Side-chain changes in a nanobody against YafQ

The starting design was a 124-residue nanobody (VHH) modelled against YafQ, an mRNA interferase toxin from Escherichia coli. All structures and binding effects described here were computed, and none was measured.

Target sequence: MIQRDIEYSGQFSKDVKLAQKRHKDMNKLKYLMTLLINNTLPLPAVYKDHPLQSSWKGYRDAHVEPDWILIYKLTDKLLRFERTGTHAALFG

Starting nanobody: EVQLVESGGGLVQPGGSLRLSCAASGFTIDTYNFGWFRQAPGQEREFVALILALTDSTDYSDSAKGRFTISRDNAKNTVYLQMNSLKPEDTGVYFCAARTPSSARVRTRSFEYWGQGTQVTVSS

Predicted starting complex, target first:
């Protein structure tokens, strides 16, 4: 049973389409998302999950790959997927 | 233009099975949440099943659990509802609905796109 409200930002939807167009391994992203949706926390250490600061305060960064980042927000009631892409695209 | 077209409804005996299809056009289904809802005469539209964008995580109403399965086939741009062990109380019009994944809520007002429905009648 899904416990939180699940949101994708409009830009996240565009980010996913771009990753698909660039032939990224979408199973990696989907698996990480499934862990979050199912409340399987803490995430395995390989994802290097950590909080973001400053303009991204309240968001977290997890690495699908070394240069493939998922930015998300997680509260008791909400799981929001905000962005996914390279460091340059997201923080550049 | 975005369209959802349901098919596969019909008359079936109790204990029977039906597979409903929801063919989508005007968008690709992989980044949308989909739901199935049903409405019996004189009743409010009620939630049946949900499939989330990307991950295909699913959720079901209590009455659907164990009997119904929602799925998607991205190659056919189609969402399905496999209904097994049908009962007379499953009778109603079944609607497919789609939403961008800004919320996984299952209320009828939270979905952006709706099909016109397909009739399911379970009667001996």
């Amino acid at each position: 049973m899904i416990q939180r409200d699940i949101e994708y930002s409009g830009q996240f939807s565009k980010d996913v389409k771009l990753a698909q167009k660039r032939h990224k391994d979408m199973n990696k992203l989907k698996y990480l998302m499934t862990l979050l949706i199912n409340n399987t926390l803490p995430l395995p250490a390989v994802y290097k999950d950590h909080p973001l600061q400053s303009s991204w305060k309240g968001y977290r960064d997890a690495h699908v790959e070394p240069d493939w980042i998922l930015i998300y927000k997680l509260t008791d009631k909400l799981l929001r997927f905000e962005r996914t892409g390279t460091h340059a695209a997201l923080f550049g | 233009e975005v369209q959802l077209v349901e098919s596969g409804g019909g008359l079936v005996q109790p204990g029977g099975s039906l597979r409903l299809s929801c063919a989508a056009s005007g968008f690709t289904i992989d980044t949308y949440n989909f739901g199935w809802f049903r409405q019996a005469p004189g009743q409010e539209r009620e939630f049946v099943a949900l499939i989330l964008a990307l991950t295909d995580s699913t959720d079901y109403s209590d009455s659907a659990k164990g009997r119904f399965t929602i799925s998607r086939d991205n190659a056919k741009n189609t969402v399905y509802l496999q209904m097994n062990s049908l009962k007379p109380e499953d009778t109603g019009v079944y609607f497919c609905a789609a939403r961008t994944p800004s919320s996984a809520r299952v209320r009828t007002r939270s979905f952006e796109y709706w099909g016109q429905g397909t009739q399911v009648t379970v009667s001996s």

Numbering runs sequentially along each chain, without an antibody scheme. CDR2 made most of the initial contacts. Its Leu52 lay against target Ile2 and Ile37, Ala53 against target Tyr8 with a backbone hydrogen bond, Leu54 against target Tyr8 and Val16, and Thr55 against target Met33 and Ile37. In CDR3, Pro101 rested on target Tyr8, and Arg105 formed a salt bridge with target Asp5.

The first variant combined A53I, S103L and A104I. Ala53 sat on target Tyr8, Ser103 had no stable partner, and Ala104 grazed target Ile6. Predicted affinity decreased sharply. No reliable pose emerged, so the contacts offered no explanation, and the starting design was kept.

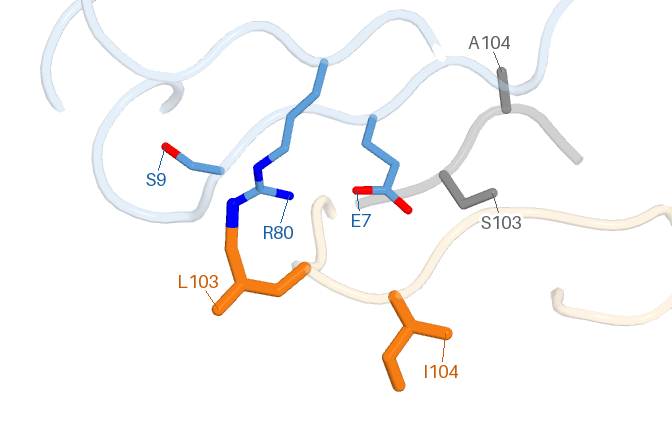
S103L and A104I near target Glu7, Ser9 and Arg80, with the old binder overlaid on the new pose, old side chains gray, new ones orange and target residues blue. Only one of the repeated predictions is pictured each time, with dashes for its possible hydrogen bonds; the text goes by what most predictions agree on, which may be fewer bonds.

S102G and S103R changed CDR3, where Ser102 brushed target Tyr8 and Ser103 was unengaged. The predicted effect was positive, making this the best design so far. Gly102 formed a backbone-to-backbone hydrogen bond with target Tyr8, which Arg103 only skimmed. Glycine's flexibility may have helped the loop approach that strand, although the changes were not separated.

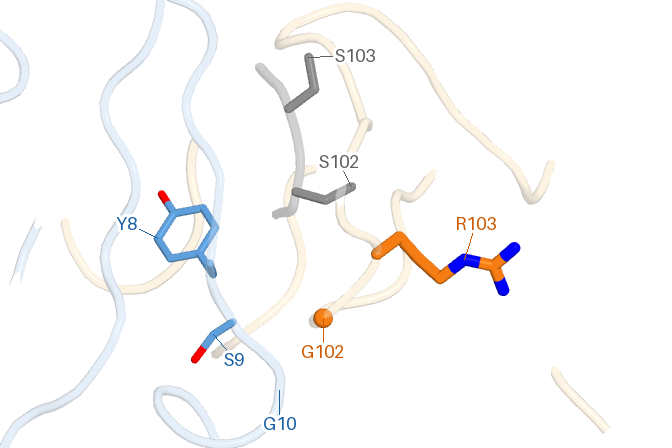
S102G and S103R beside target Tyr8, Ser9 and Gly10, with the old binder overlaid on the new pose.

Next came T55V, G102S and T108A. Thr55 touched target Lys30, Met33 and Ile37, while Gly102 and Thr108 bonded to the target backbone at Tyr8 and Ile6, respectively. Predicted affinity was essentially unchanged, and the variant was set aside. Both bonds disappeared and Val55 lost target Ile37, but new contacts, including binder Leu54 on target Tyr8, may have compensated.

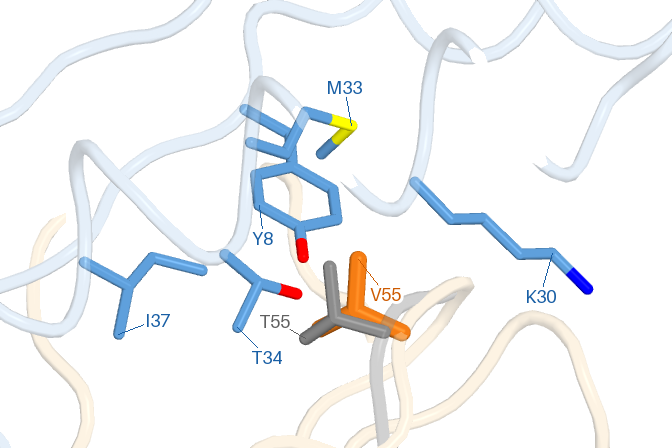
T55V among target Lys30, Met33, Thr34 and Ile37.

S57Y and R105G replaced two lightly engaged residues, Ser57 near target Thr34 and Ile37, and Arg105, now near target Glu7. The calculation strongly disfavored the pair. Tyr57 reached target Ile37, Asn38 and the Met1 backbone, but the pose shifted, and binder Leu52 and Leu54 lost hydrophobic contacts. That rearrangement may have outweighed the gains.

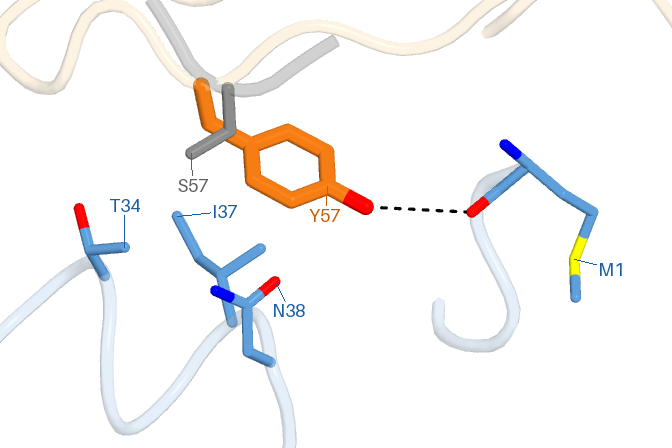
S57Y with target Met1, Thr34, Ile37 and Asn38.

A104I was then paired with R109E. Ala104 had only fleeting contact with target Glu7, as did Arg109 with target Met1. This variant ranked about level and was not kept. Ile104 made a main-chain hydrogen bond with target Ile6, but the nanobody moved, and its Leu52 and Leu54 exchanged partners, apparently an even trade.

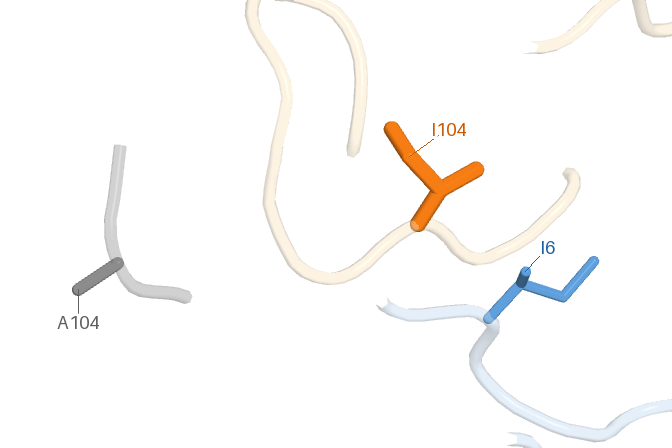
A104I beside target Ile6, with the old binder superimposed on the new pose.

T28W and R107H altered CDR1 Thr28, which grazed target Lys17, and CDR3 Arg107, which leaned on target Asp5. The predicted effect was strongly negative. The nanobody could not be placed with confidence, leaving the cause open, though losing an arginine beside an acidic residue was one possibility.

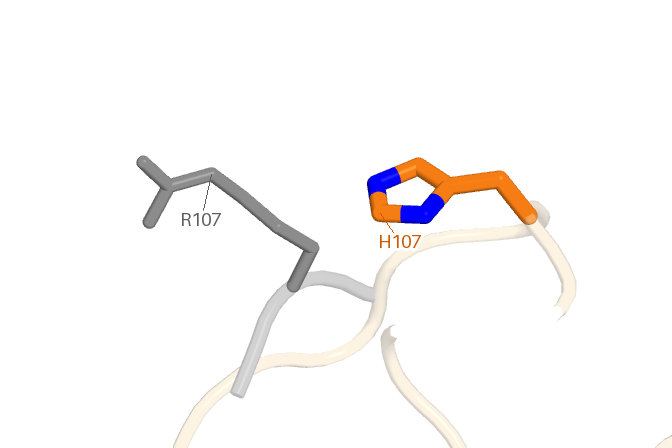
R107H with the old binder overlaid on the new pose and no target residue near enough to draw.

A53W and S57Y enlarged two CDR2 residues. Ala53 contacted target Tyr8, and Ser57 just reached target Thr34 and Ile37. Predicted affinity increased greatly, and both changes were carried forward. Trp53 spanned target Tyr8 and the helical residues Phe12, Ser13 and Val16. Tyr57 covered target Ile2, Thr34, Ile37 and Asn38, hydrogen bonding to the last. The rings probably filled surface that the small residues had left uncovered. Since S57Y had fared badly alongside R105G, tyrosine here was no guarantee of improvement.

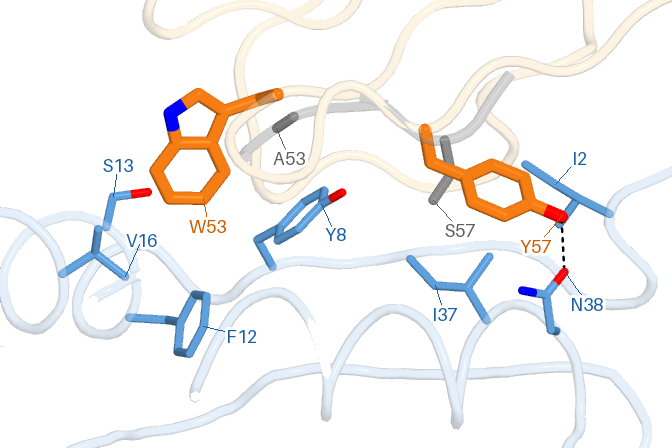
A53W and S57Y with target Ile2, Tyr8, Phe12, Ser13, Val16, Ile37 and Asn38.

L54F and G102S followed. In the best design so far, Leu54 lay on target Val16, Lys30 and Met33, and Gly102 now only brushed target Tyr8. The calculation showed no clear preference, so neither change was adopted. Phe54 additionally reached target Met26 and Leu29, while Ser102 stayed marginal and binder Thr55 lost target Lys30. The pocket seemed to have room for a ring without needing one.

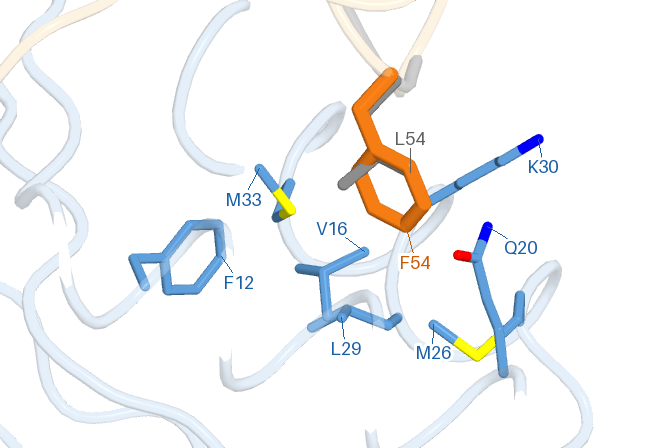
L54F among target Val16, Met26, Leu29, Lys30 and Met33.

A104I, R105G and V106L changed consecutive CDR3 residues. Ala104 had no lasting contact, Arg105 formed a salt bridge with target Asp5, and Val106 skimmed target Ile6. The variant ranked higher and became the best design so far. Ile104 met target Ile6 through both packing and a backbone hydrogen bond, and Leu106 settled on target Met1. Gly105 hardly touched target Asp5, but binder Arg103 took over the salt bridge. The loop thus appeared to gain hydrophobic contact while keeping its charge pairing. A104I and R105G had both appeared in discarded variants, suggesting that context mattered.

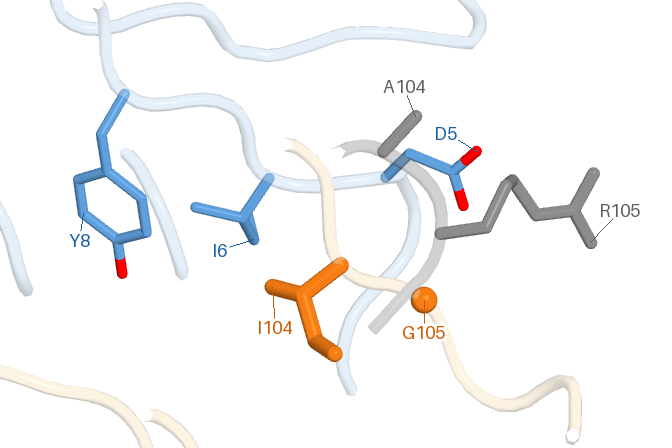
A104I and R105G near target Asp5, Ile6 and Tyr8, with the old binder overlaid on the new pose.

Another variant carried Y57Q, D59M and R103H. Tyr57 covered its patch around target Ile37, Asp59 touched target Met1 and Ile2 and bonded to the Ile2 backbone, and Arg103 lay across target Asp5, Glu7 and Leu78. The predicted effect was probably negative. Gln57 kept the hydrogen bond to target Asn38 but covered less surface, Met59 moved to target Ile6, and His103 hydrogen bonded to target Asp5 and Glu7. Any cost could have reflected the missing salt bridge or reduced contact with target Ile2.

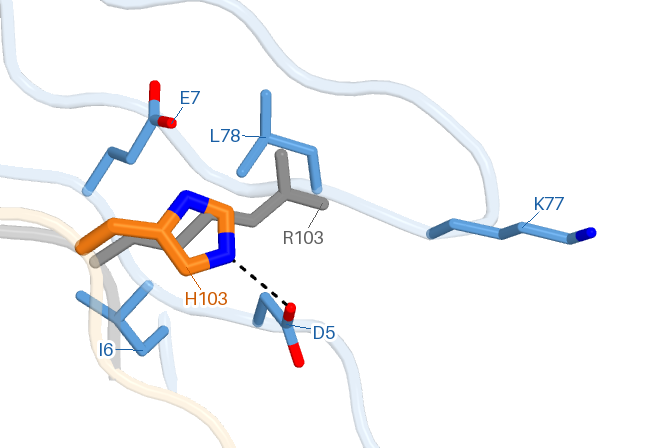
R103H with target Asp5, Glu7, Lys77 and Leu78.

T55D and P101F replaced Thr55, which rested on target Lys30 and Met33, and Pro101, which rested on target Tyr8. The pair was expected to reduce affinity greatly. Asp55 hydrogen bonded to target Thr34 but left Met33, Phe101 moved to target Gly10 and Ser13, and binder Arg103 lost its salt bridge. A charge beside a hydrophobic patch, the loss of proline's rigidity, or both could have been responsible.

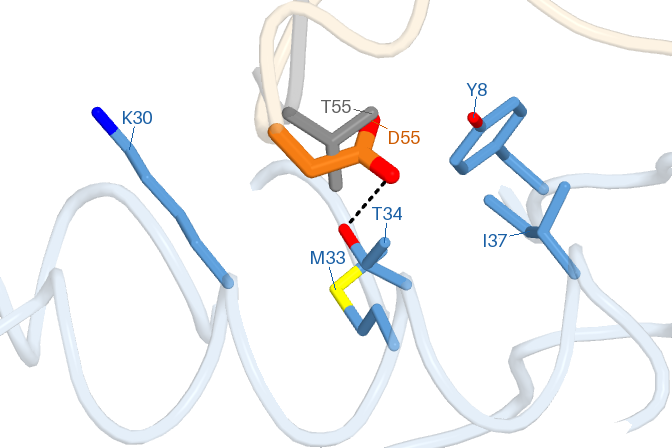
T55D beside target Lys30, Met33, Thr34 and Ile37.

I104V was tried with S110D. Ile104 packed and paired backbones with target Ile6, whereas Ser110 had no regular partner. The variant ranked far lower. Val104 preserved both interactions and added target Tyr8, and Asp110 remained unengaged. Some CDR2 contacts were rearranged, but the contacts did not clearly explain so large a drop.

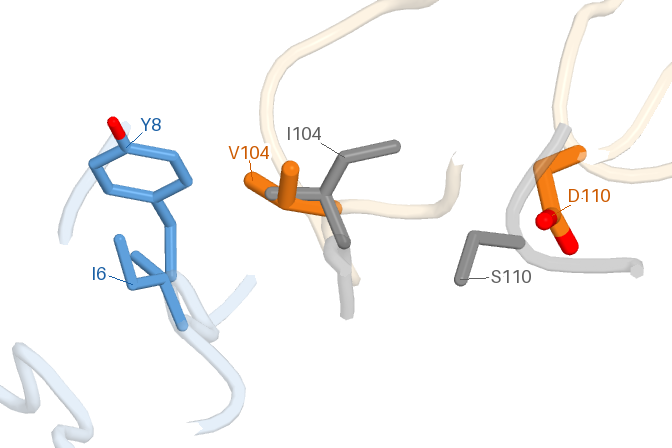
I104V and S110D, shown with target Ile6 and Tyr8.

I104V was also combined with L106Y, at positions touching target Ile6 and Met1, respectively. The predicted effect was roughly neutral, and the variant was not retained. Val104 behaved as before, Tyr106 merely grazed target Ile2, and binder Arg103 gained a possibly compensating salt bridge with target Glu7. This pointed toward S110D as the likelier cause of the preceding drop.

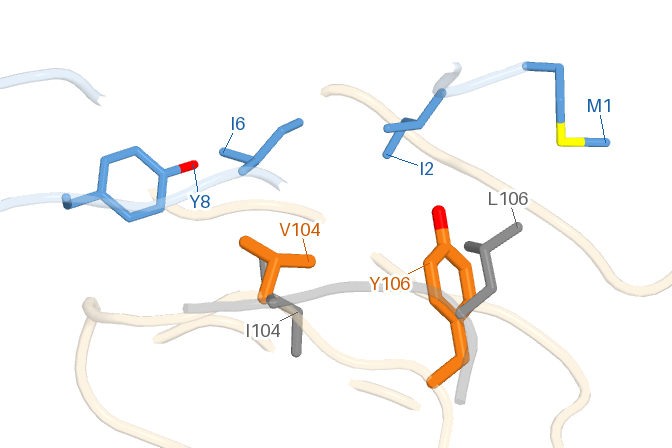
I104V and L106Y near target Met1, Ile2, Ile6 and Tyr8.

Y57T and G102R altered Tyr57, which contacted target Ile2, Thr34, Ile37 and Asn38, and Gly102, once again bonded to the target Tyr8 backbone. Predicted affinity decreased. Arg102 kept that bond, but Thr57 retained only target Ile37, and binder Asp59 let go of the target's N-terminus. Removal of the ring seemed the more plausible cause, although it was not tested alone.

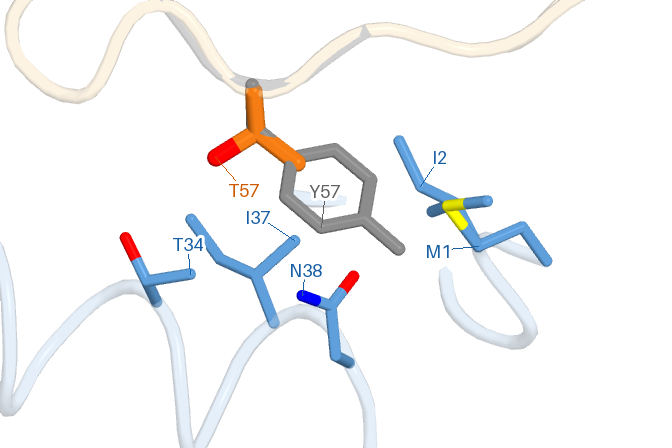
Y57T with target Met1, Ile2, Thr34, Ile37 and Asn38.

I104V and L106T shortened the side chains lying on target Ile6 and Met1. The ranking hardly moved, and the changes were not taken up. Val104 kept its packing and backbone bond with target Ile6, and Thr106 still met target Met1, suggesting that smaller residues could fill these roles.

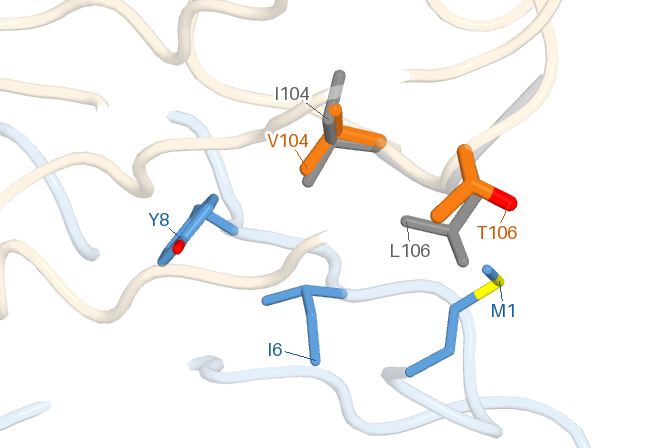
I104V and L106T beside target Met1, Ile6 and Tyr8.

The best design overall carried A53W, S57Y, S102G, S103R, A104I, R105G and V106L. It ranked far higher than the start, with a confidently predicted interface.

Final nanobody: EVQLVESGGGLVQPGGSLRLSCAASGFTIDTYNFGWFRQAPGQEREFVALILWLTDYTDYSDSAKGRFTISRDNAKNTVYLQMNSLKPEDTGVYFCAARTPGRIGLRTRSFEYWGQGTQVTVSS

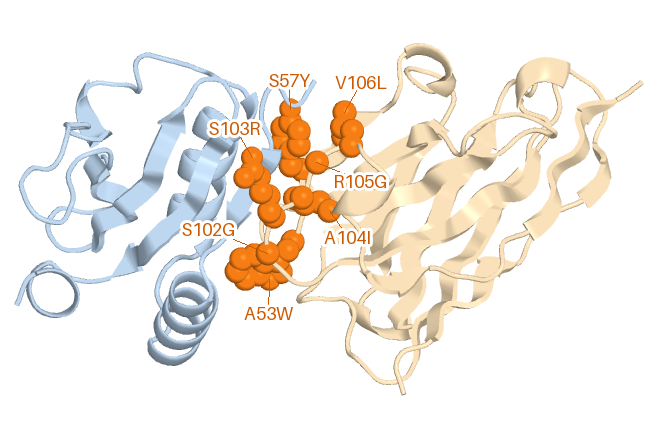
The whole final complex, with the target pale blue, the binder pale orange and side chains that differ from the start as orange spheres.

Against YafQ, the predictions favored a CDR2 that covered the target's helical surface with large aromatic side chains. The biggest gain came jointly from Trp53, spanning target Tyr8 to Val16, and Tyr57, around target Ile37 and Asn38. Binder positions 52 and 54 supplied hydrophobic packing, a small uncharged residue suited position 55, and Asp59 held the target's N-terminus.

In CDR3, they favored backbone pairing with target Ile6 and Tyr8, a branched hydrophobic residue at binder position 104, and arginines at 103 and 107 beside target Asp5. Binder positions 54, 102 and 106 allowed some variety. Variants that shrank Tyr57, replaced Pro101 or either arginine, or put aspartate at 55 or 110 were disfavored, the one containing Y57Q and R103H only tentatively. Those are the changes the predictions advised against, although each was tested only alongside others.